The target was the TRASH domain-containing protein of Tsarbombavirus BCP78, possibly just one domain of it: MLFVSNKRHYAVIKKYEDKEMQYRERIRELEATVAKLEREKGVQQQIDYRKHFPAKPHLIEVSPLLARTVLKNKVKYHPVYPFGKYTLDGIDIRTNDKFHDNEVRFHAWWDLPPIKCKQCGRAEEVKYAYPSDSPQFCNSTCFKTFMKKGSLAKEGK

The starting design was an 87-residue minibinder: MSDEEIVLEIIKEFRREYPGERIFVNVFLDDDGNYIIRLRIIGDDDDDDGSMVYDVYVYIYRDDKKNRVEVEISIVPTKNKKSIFFL

The two are predicted to dock like this:
């Protein structure tokens, strides 16, 4: 009787220990799932360029970790010569091996107001870049007229 | 448009996009004279501790030949106990 009672007692204890183990494994699985979902939500907010800058980027760079985990099913592959390319919402996306785990970089262009000729004020044909590397005049005539005007102002004062 | 006017315009856009959040702005120059804007954005109501959420670095490169600016916006998450979910 005592030995039968001991075997039955250990079997009951083992059943509860096995059940506790199952619950602990379930909890760990659920915690991992929650962490994954929260990471994905945070990354989605980080890669939403509209939250960070109004201009649509022409390139997004992401860490390799983000590319293979959170973004894996969200990027589209295009088999273009020579190496193919990936897009996210129609925007070119690439990995950068120097990035830390959750690093993201957006690249955007802003067009500036048209450059106006310093002599005539017109913007459509500002192409003359002498003496600097940036255009400041329509042509050499506007430049020479401007320089002559400046020289006369010094003399006439 | 001057580089300073571009910097101010970019700062205005970030303040417009984050109307309920605390944004701390610092402006630096790199070795080539290009502006760097650091925006330190502190998360709103979900961070009871008032912890930093992340830094945004905006790098501005003028292209005079094309009369445009290239803007690089780097988002660098900061690590804290509650923000580990931003990994």
């Amino acid at each position: 009787m005592l030995f039968v009672s001991n075997k039955r007692h250990y079997a009951v204890i083992k059943k509860y220990e096995d059940k506790e183990m199952q619950y602990r494994e379930r909890i760990r699985e659920l915690e991992a799932t929650v962490a994954k979902l929260e990471r994905e939500k945070g990354v989605q907010q980080q890669i939403d360029y509209r939250k960070h800058f109004p201009a649509k980027p022409h390139l997004i760079e992401v860490s390799p970790l983000l590319a293979r985990t959170v973004l894996k099913n969200k990027v589209k592959y295009h088999p273009v010569y020579p190496f193919g390319k990936y897009t996210l919402d129609g925007i070119d996306i690439r990995t950068n091996d120097k990035f830390h785990d959750n690093e993201v970089r957006f690249h955007a262009w802003w067009d500036l107001p048209p450059i106006k000729c310093k002599q005539c004020g017109r913007a459509e044909e500002v192409k003359y870049a002498y003496p600097s590397d940036s255009p400041q005049f329509c042509n050499s005539t506007c430049f020479k007229t401007f320089m002559k005007k400046g020289s006369l102002a010094k003399e006439g004062k | 448009m001057s580089d300073e006017e571009i910097v101010l315009e970019i700062i205005k856009e970030f303040r417009r996009e984050y109307p309920g959040e605390r944004i701390f702005v610092n402006v630096f120059l790199d070795d080539d004279g290009n502006y760097i804007i650091r925006l330190r954005i502190i998360g709103d109501d979900d961070d009871d501790d008032g912890s930093m959420v992340y830094d945004v670095y905006v790098y501005i490169y003028r292209d005079d030949k094309k009369n445009r600016v290239e803007v690089e916006i780097s988002i660098v998450p900061t690590k804290n106990k509650k923000s580990i979910f931003f990994l």

The site centred on a target strand, E103 to D111, with which the binder's fourth strand paired through backbone hydrogen bonds. Alongside it, the binder's first helix lay against target H52, F53, P54, W110 and L112. Every structure and outcome here was predicted computationally, and none was tested in the laboratory. All mutations were in the binder, and each variant was compared with its parent, the best design up to that point.

The first variant, R68H, changed a fourth-strand arginine that rested against target W109. It was less likely to bind, by the model, and was dropped. The binder could no longer be placed reliably, so it was only a guess that histidine lacked the reach to cover the tryptophan.

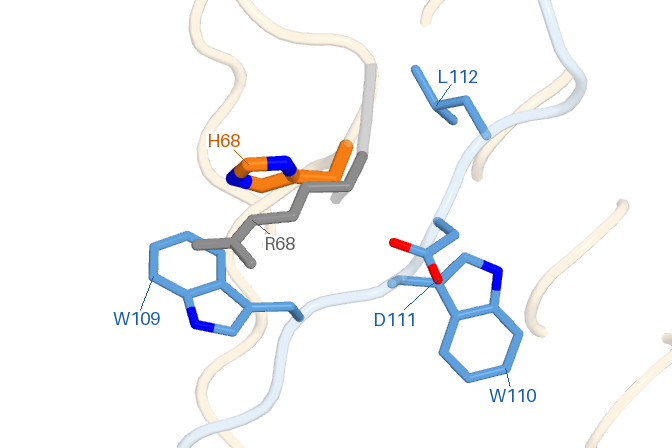
Binder mutation R68H, old side chain in gray and new in orange, with target W109, W110, D111 and L112 in blue. In every panel, a dashed line is a polar contact in that particular model; the text counts only contacts that most of the models share.

E70R, V71L and I73M altered the same strand, where the old residues touched, respectively, target W109, F53, and both F53 and F106. The combination was expected to enhance affinity and became the parent. Those contacts persisted, and binder L71 also reached target P54 and W110. Leucine may have filled this hydrophobic patch better, although its contribution was not isolated.

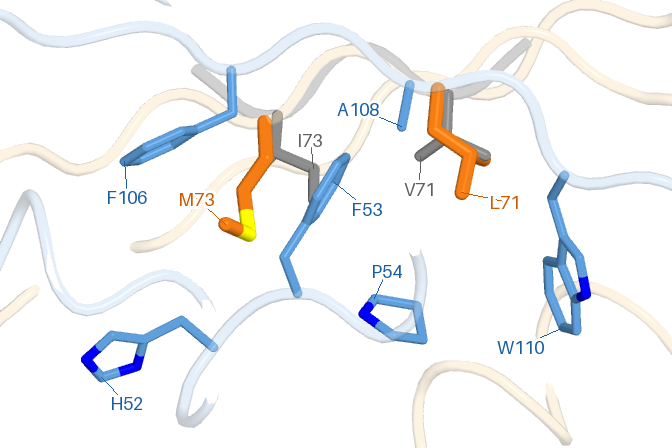
I73M and V71L among target F53, P54, F106 and W110.

Next came I10L, R68L and M73V, at residues lying against target W110, W109, and the F53 and F106 pair, respectively. The model made binding far less likely, and the parent stayed. No dependable arrangement emerged to explain why, though both variants lacking binder R68 had now behaved this way.

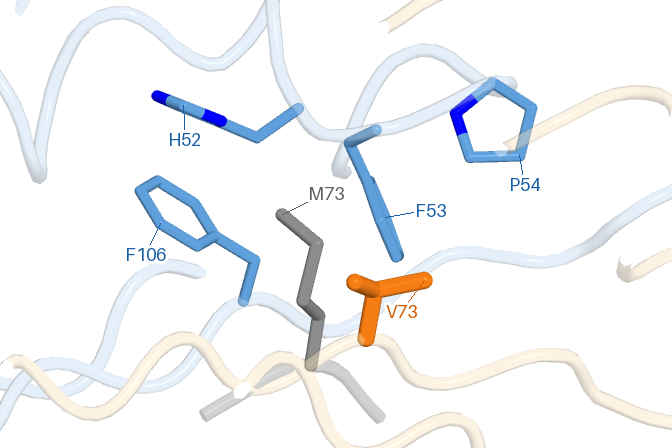
M73V laid onto the parent's pose, near target F53 and F106.

L71W put a bulky ring in place of the leucine touching target F53, P54 and W110. This was expected to reduce affinity and was not kept. The tryptophan met target A108 instead of W110, while binder M73 lost target F53, suggesting that the ring crowded its neighbours.

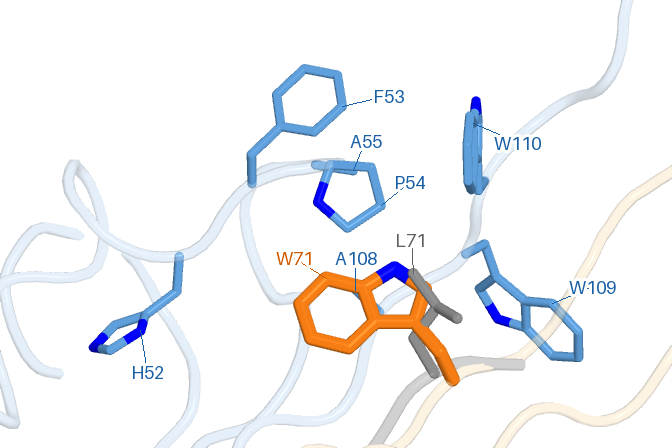
L71W beside target F53, P54, A108 and W110.

Another variant joined L71F, in that same patch, to I6M and N67Y. Binder I6 had touched target W110 and L112, and binder N67 had hydrogen-bonded to the backbone of target L112 and P113. Predicted affinity fell sharply. The binder shifted, the tyrosine retained only a contact with target I115, and the phenylalanine missed target P54. The lost hydrogen bonds were one plausible cause.

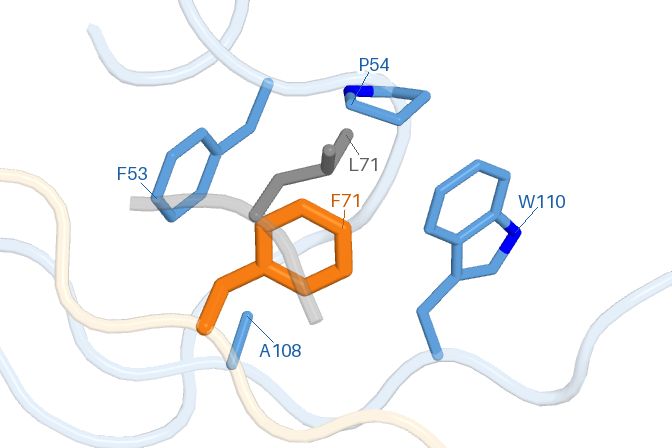
L71F with target F53, P54, A108 and W110.

I75V shortened a fourth-strand side chain that leaned on target Q46 and F106. Expected affinity was about the same, and the parent was retained. Valine kept both partners and the backbone pairing with target V104, so the extra methyl group seemed dispensable.

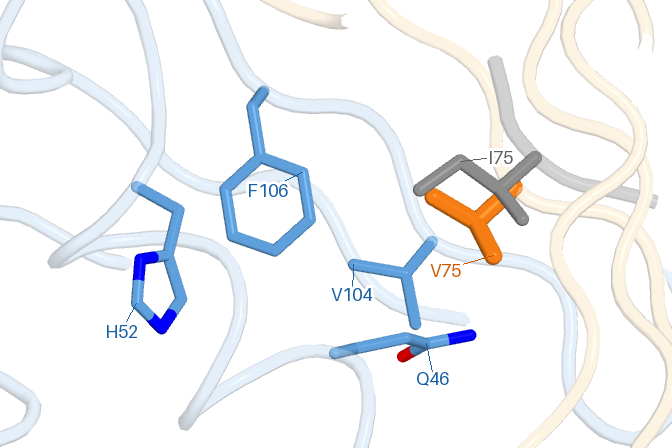
I75V near target Q46, V104 and F106.

I10A trimmed a helix residue touching target W110, and came with I41F and K81R at positions without lasting target contacts. By the model, this variant was less likely to bind. The alanine met target F53 instead, while the other two stayed disengaged. Thinner cover over the tryptophan might have been responsible, as might changes within the binder's own fold.

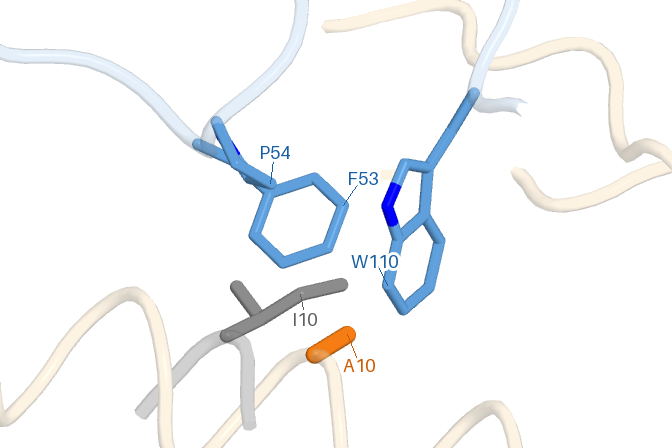
I10A facing target F53, P54 and W110.

V69Q, L71H and I75E placed polar groups along the strand face that had covered target L112, W110, F53 and F106. A large reduction in affinity was expected. The binder sat in a different orientation, with all three positions unpaired: glutamine had no stable partner, histidine met target W109, and glutamate grazed target R94. Burying polar groups costs them their bonds to water, which probably made the original fit unfavorable.

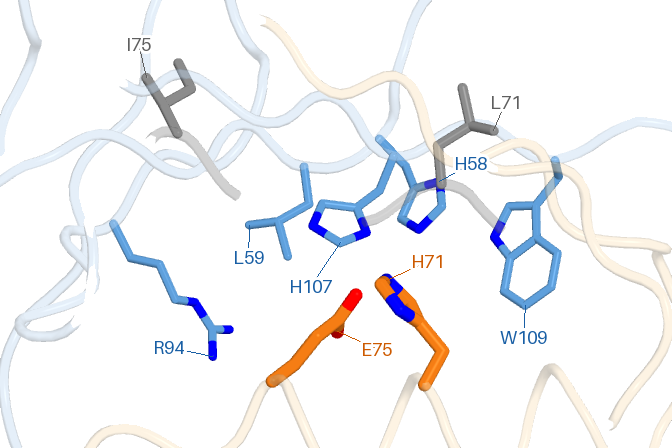
L71H and I75E with target R94, H107 and W109, the parent laid onto the variant's pose.

M1L, D47A and N67Y were all loop mutations. Binder M1 had touched target P113, binder D47 had no regular partner, and binder N67 had held the target backbone at L112 and P113. The model rated binding less likely. In a shifted pose, the leucine reached target I115, S134 and P135, but the tyrosine only brushed target L112. The new contacts apparently did not replace the asparagine's hold.

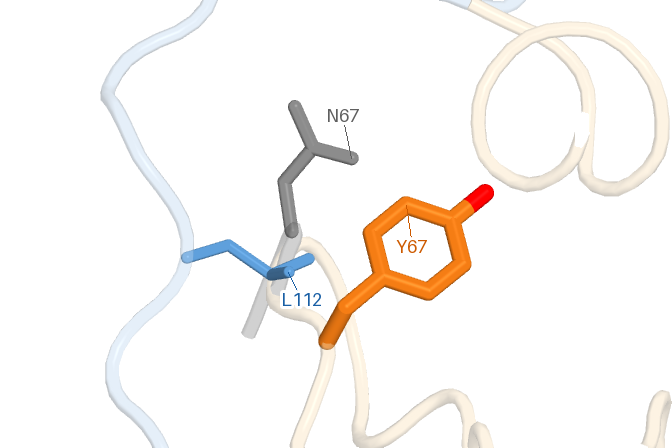
N67Y near target L112, the parent laid onto the variant's pose.

E13D shortened a helix glutamate that had no consistent target contact in the parent. Predicted affinity hardly moved, and the mutation was not adopted. Aspartate just skimmed target H52, as seemed reasonable for a peripheral position keeping its charge.

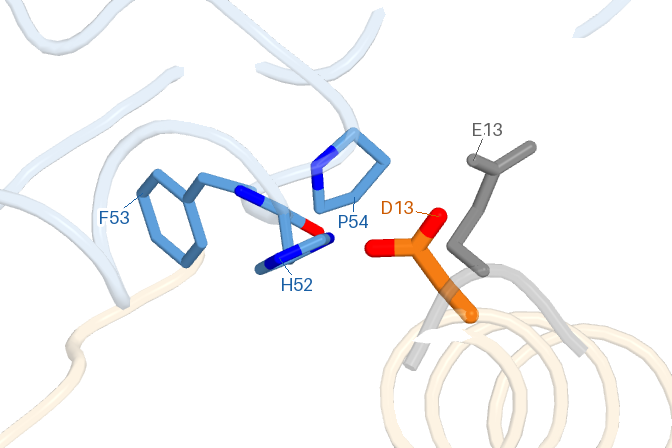
E13D beside target H52, F53 and P54.

E9D, Y18F and I75R replaced residues touching target W110, H52, and the Q46 and F106 pair, respectively. Binding was about as likely as before, by the model, so the parent stood. Phenylalanine kept target H52, while the aspartate and arginine made only glancing contacts. As the binder shifted, its E13 gained target W110 and its F14 gained target P54, perhaps offsetting the losses.

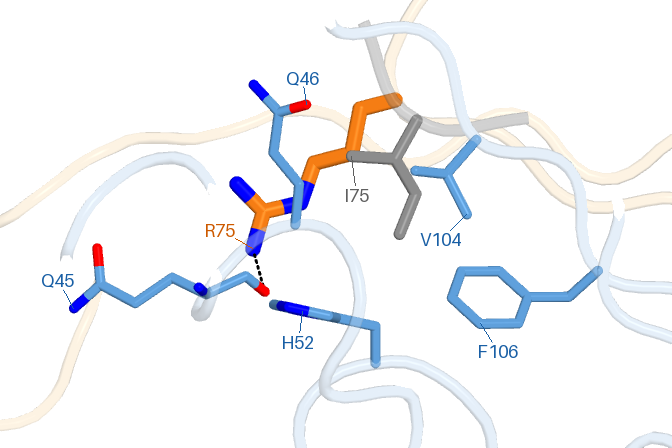
I75R near target Q45, Q46 and F106.

R62L, L71M and K81R followed. Binder R62 had grazed target L112, binder L71 had occupied the hydrophobic patch, and binder K81 had been unengaged. The set was expected to reduce affinity greatly. The pose moved, and methionine kept its backbone bond and target W110 but lost target F53 and P54. A flexible chain may have filled the patch less well than branched leucine, though the other mutations could have contributed.

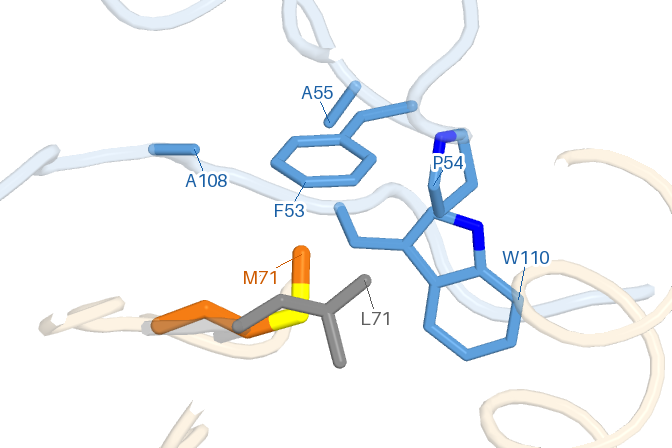
L71M among target F53, P54, A108 and W110.

N67V changed only the loop asparagine, which bonded to the backbone of target L112 and P113 and touched target I115. The model found the variant far less likely to bind. Valine made no lasting contact, and the binder slid, its M1, I6 and F14 each losing a partner. Because a valine side chain cannot hydrogen-bond, this suggested that asparagine had pinned that end of the interface, consistent with both N67Y variants.

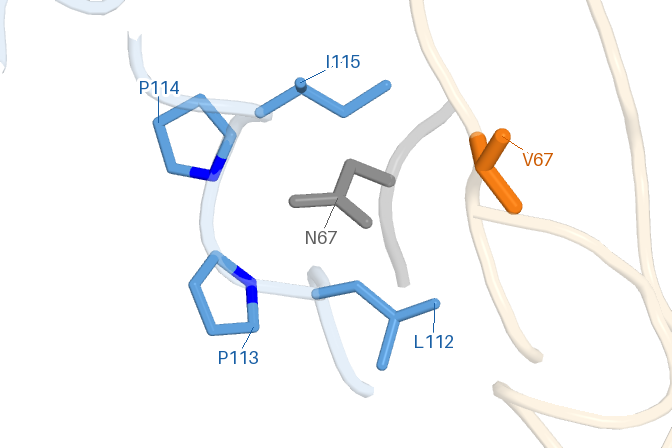
N67V alongside target L112, P113, P114 and I115.

I75A removed most of the side chain lying against target Q46 and F106. Expected affinity was essentially unchanged, and isoleucine stayed. Alanine held target Q46 but lost target F106 and the pairing with target V104, implying that the interface depended little on this side chain.

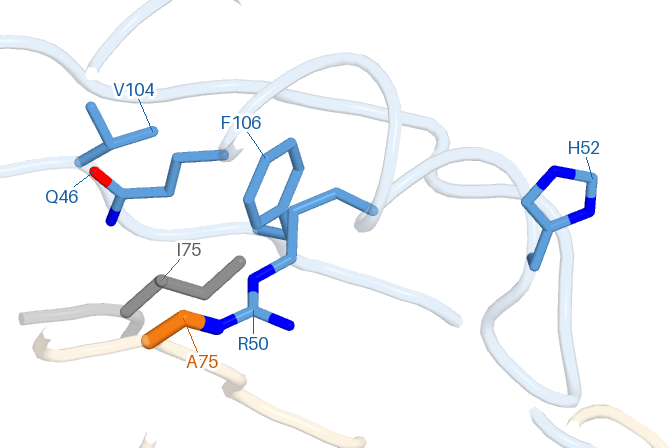
I75A with target Q46, V104 and F106.

Y54G stripped away a third-strand side chain that touched and hydrogen-bonded to target Q45. The modelled likelihood of binding stayed level, leaving the parent in place. Glycine made no regular contact and the pose shifted, so the tyrosine's interaction had presumably been worth little.

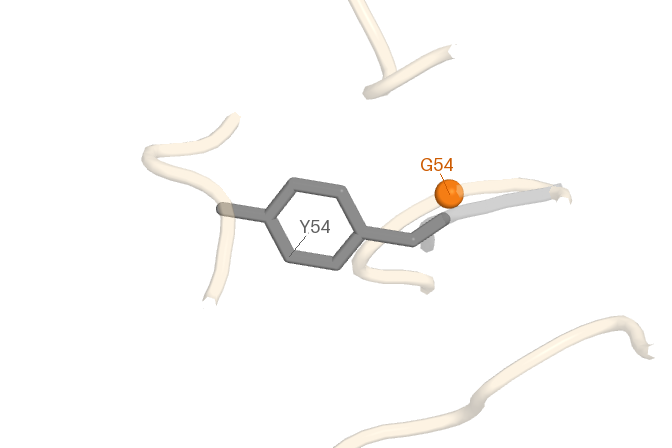
Y54G, with the parent laid onto the variant's pose and no target residue near enough to draw.

F14Y, E17Q and D63R changed residues that had, respectively, rested on target H52, grazed target K51 and touched target W109. Together they were expected to reduce affinity. Tyrosine bonded to the backbone of target H52 and added target F53 and P54, but the arginine left target W109 and binder I6 lost target W110. The losses may have outweighed the gains.

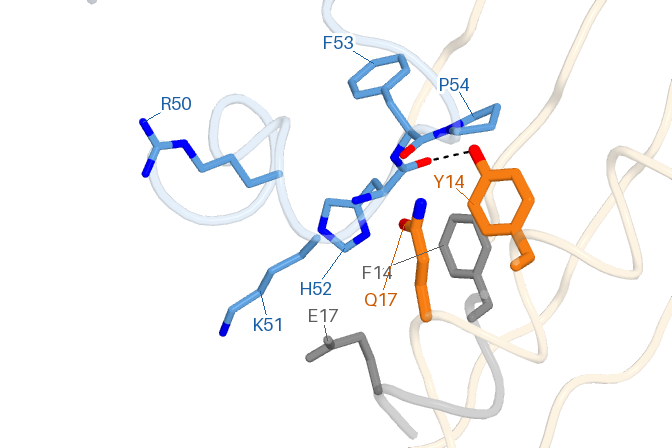
F14Y and E17Q beside target R50, K51, H52, F53 and P54.

F14Y and D63R were then combined with P77V, which replaced a fourth-strand proline touching target Q46 and N102. Binding became much less likely, by the model. Here the arginine kept target W109, the tyrosine met only target F53, and the valine lost target N102. Binder D49 also approached the like-charged target E38. Repulsion could have contributed, but the contacts did not single out a cause.

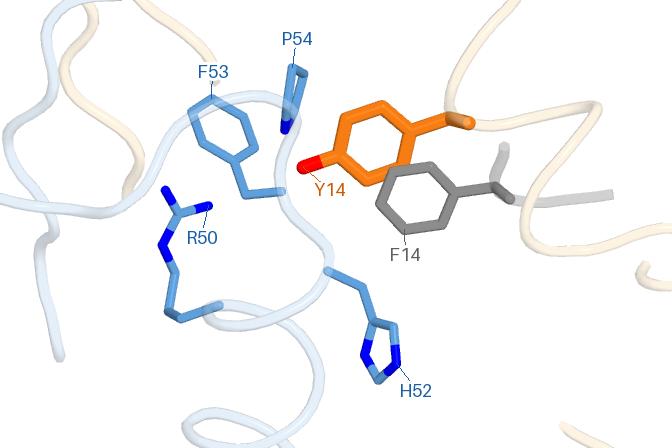
F14Y near target H52, F53 and P54.

P77R alone replaced that proline beside target Q46 and N102. It was expected to enhance affinity and was carried forward. Arginine reached target G42, hydrogen-bonded to target Q46 and N102, and paired with the latter's backbone. Elsewhere, binder E72 formed a salt bridge with target R105. Proline lacks a backbone NH, so replacing it could extend the strand pairing. Valine had made no such bond in its mixed variant, however, so the long polar side chain probably mattered too.

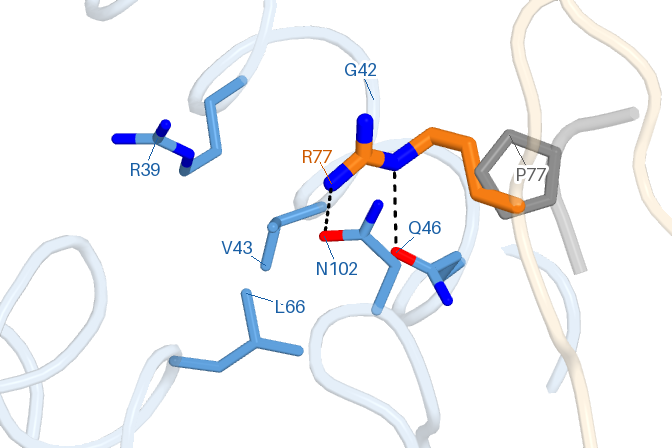
P77R among target G42, Q46 and N102.

This variant was the best overall, carrying E70R, V71L, I73M and P77R. Its interface was confidently predicted, and by the model it was far more likely to bind than the starting design: MSDEEIVLEIIKEFRREYPGERIFVNVFLDDDGNYIIRLRIIGDDDDDDGSMVYDVYVYIYRDDKKNRVRLEMSIVRTKNKKSIFFL

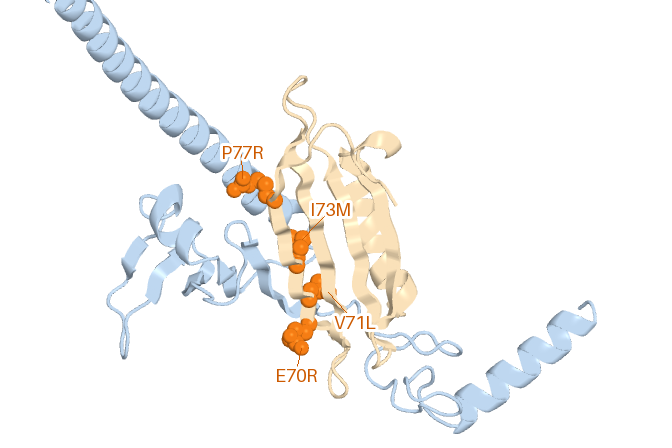
The final complex, with the target pale blue, the binder pale orange and side chains that differ from the start as orange spheres.

The predictions favored a binder strand paired with the target backbone from N102 to L112 and secured at both ends, by asparagine at binder position 67 and arginine at 77. Between them, they favored hydrophobic side chains at binder positions 69, 71 and 73, facing target L112, W110, F53 and F106, with medium-sized leucine at 71. Binder R68 against target W109 also appeared worth keeping, as did the first helix's cover over target W110 and H52. Binder positions 13, 54 and 75 tolerated smaller residues. The predictions argued against replacing binder N67 or R68, putting a bulky ring at 71, or making the strand's hydrophobic face broadly polar.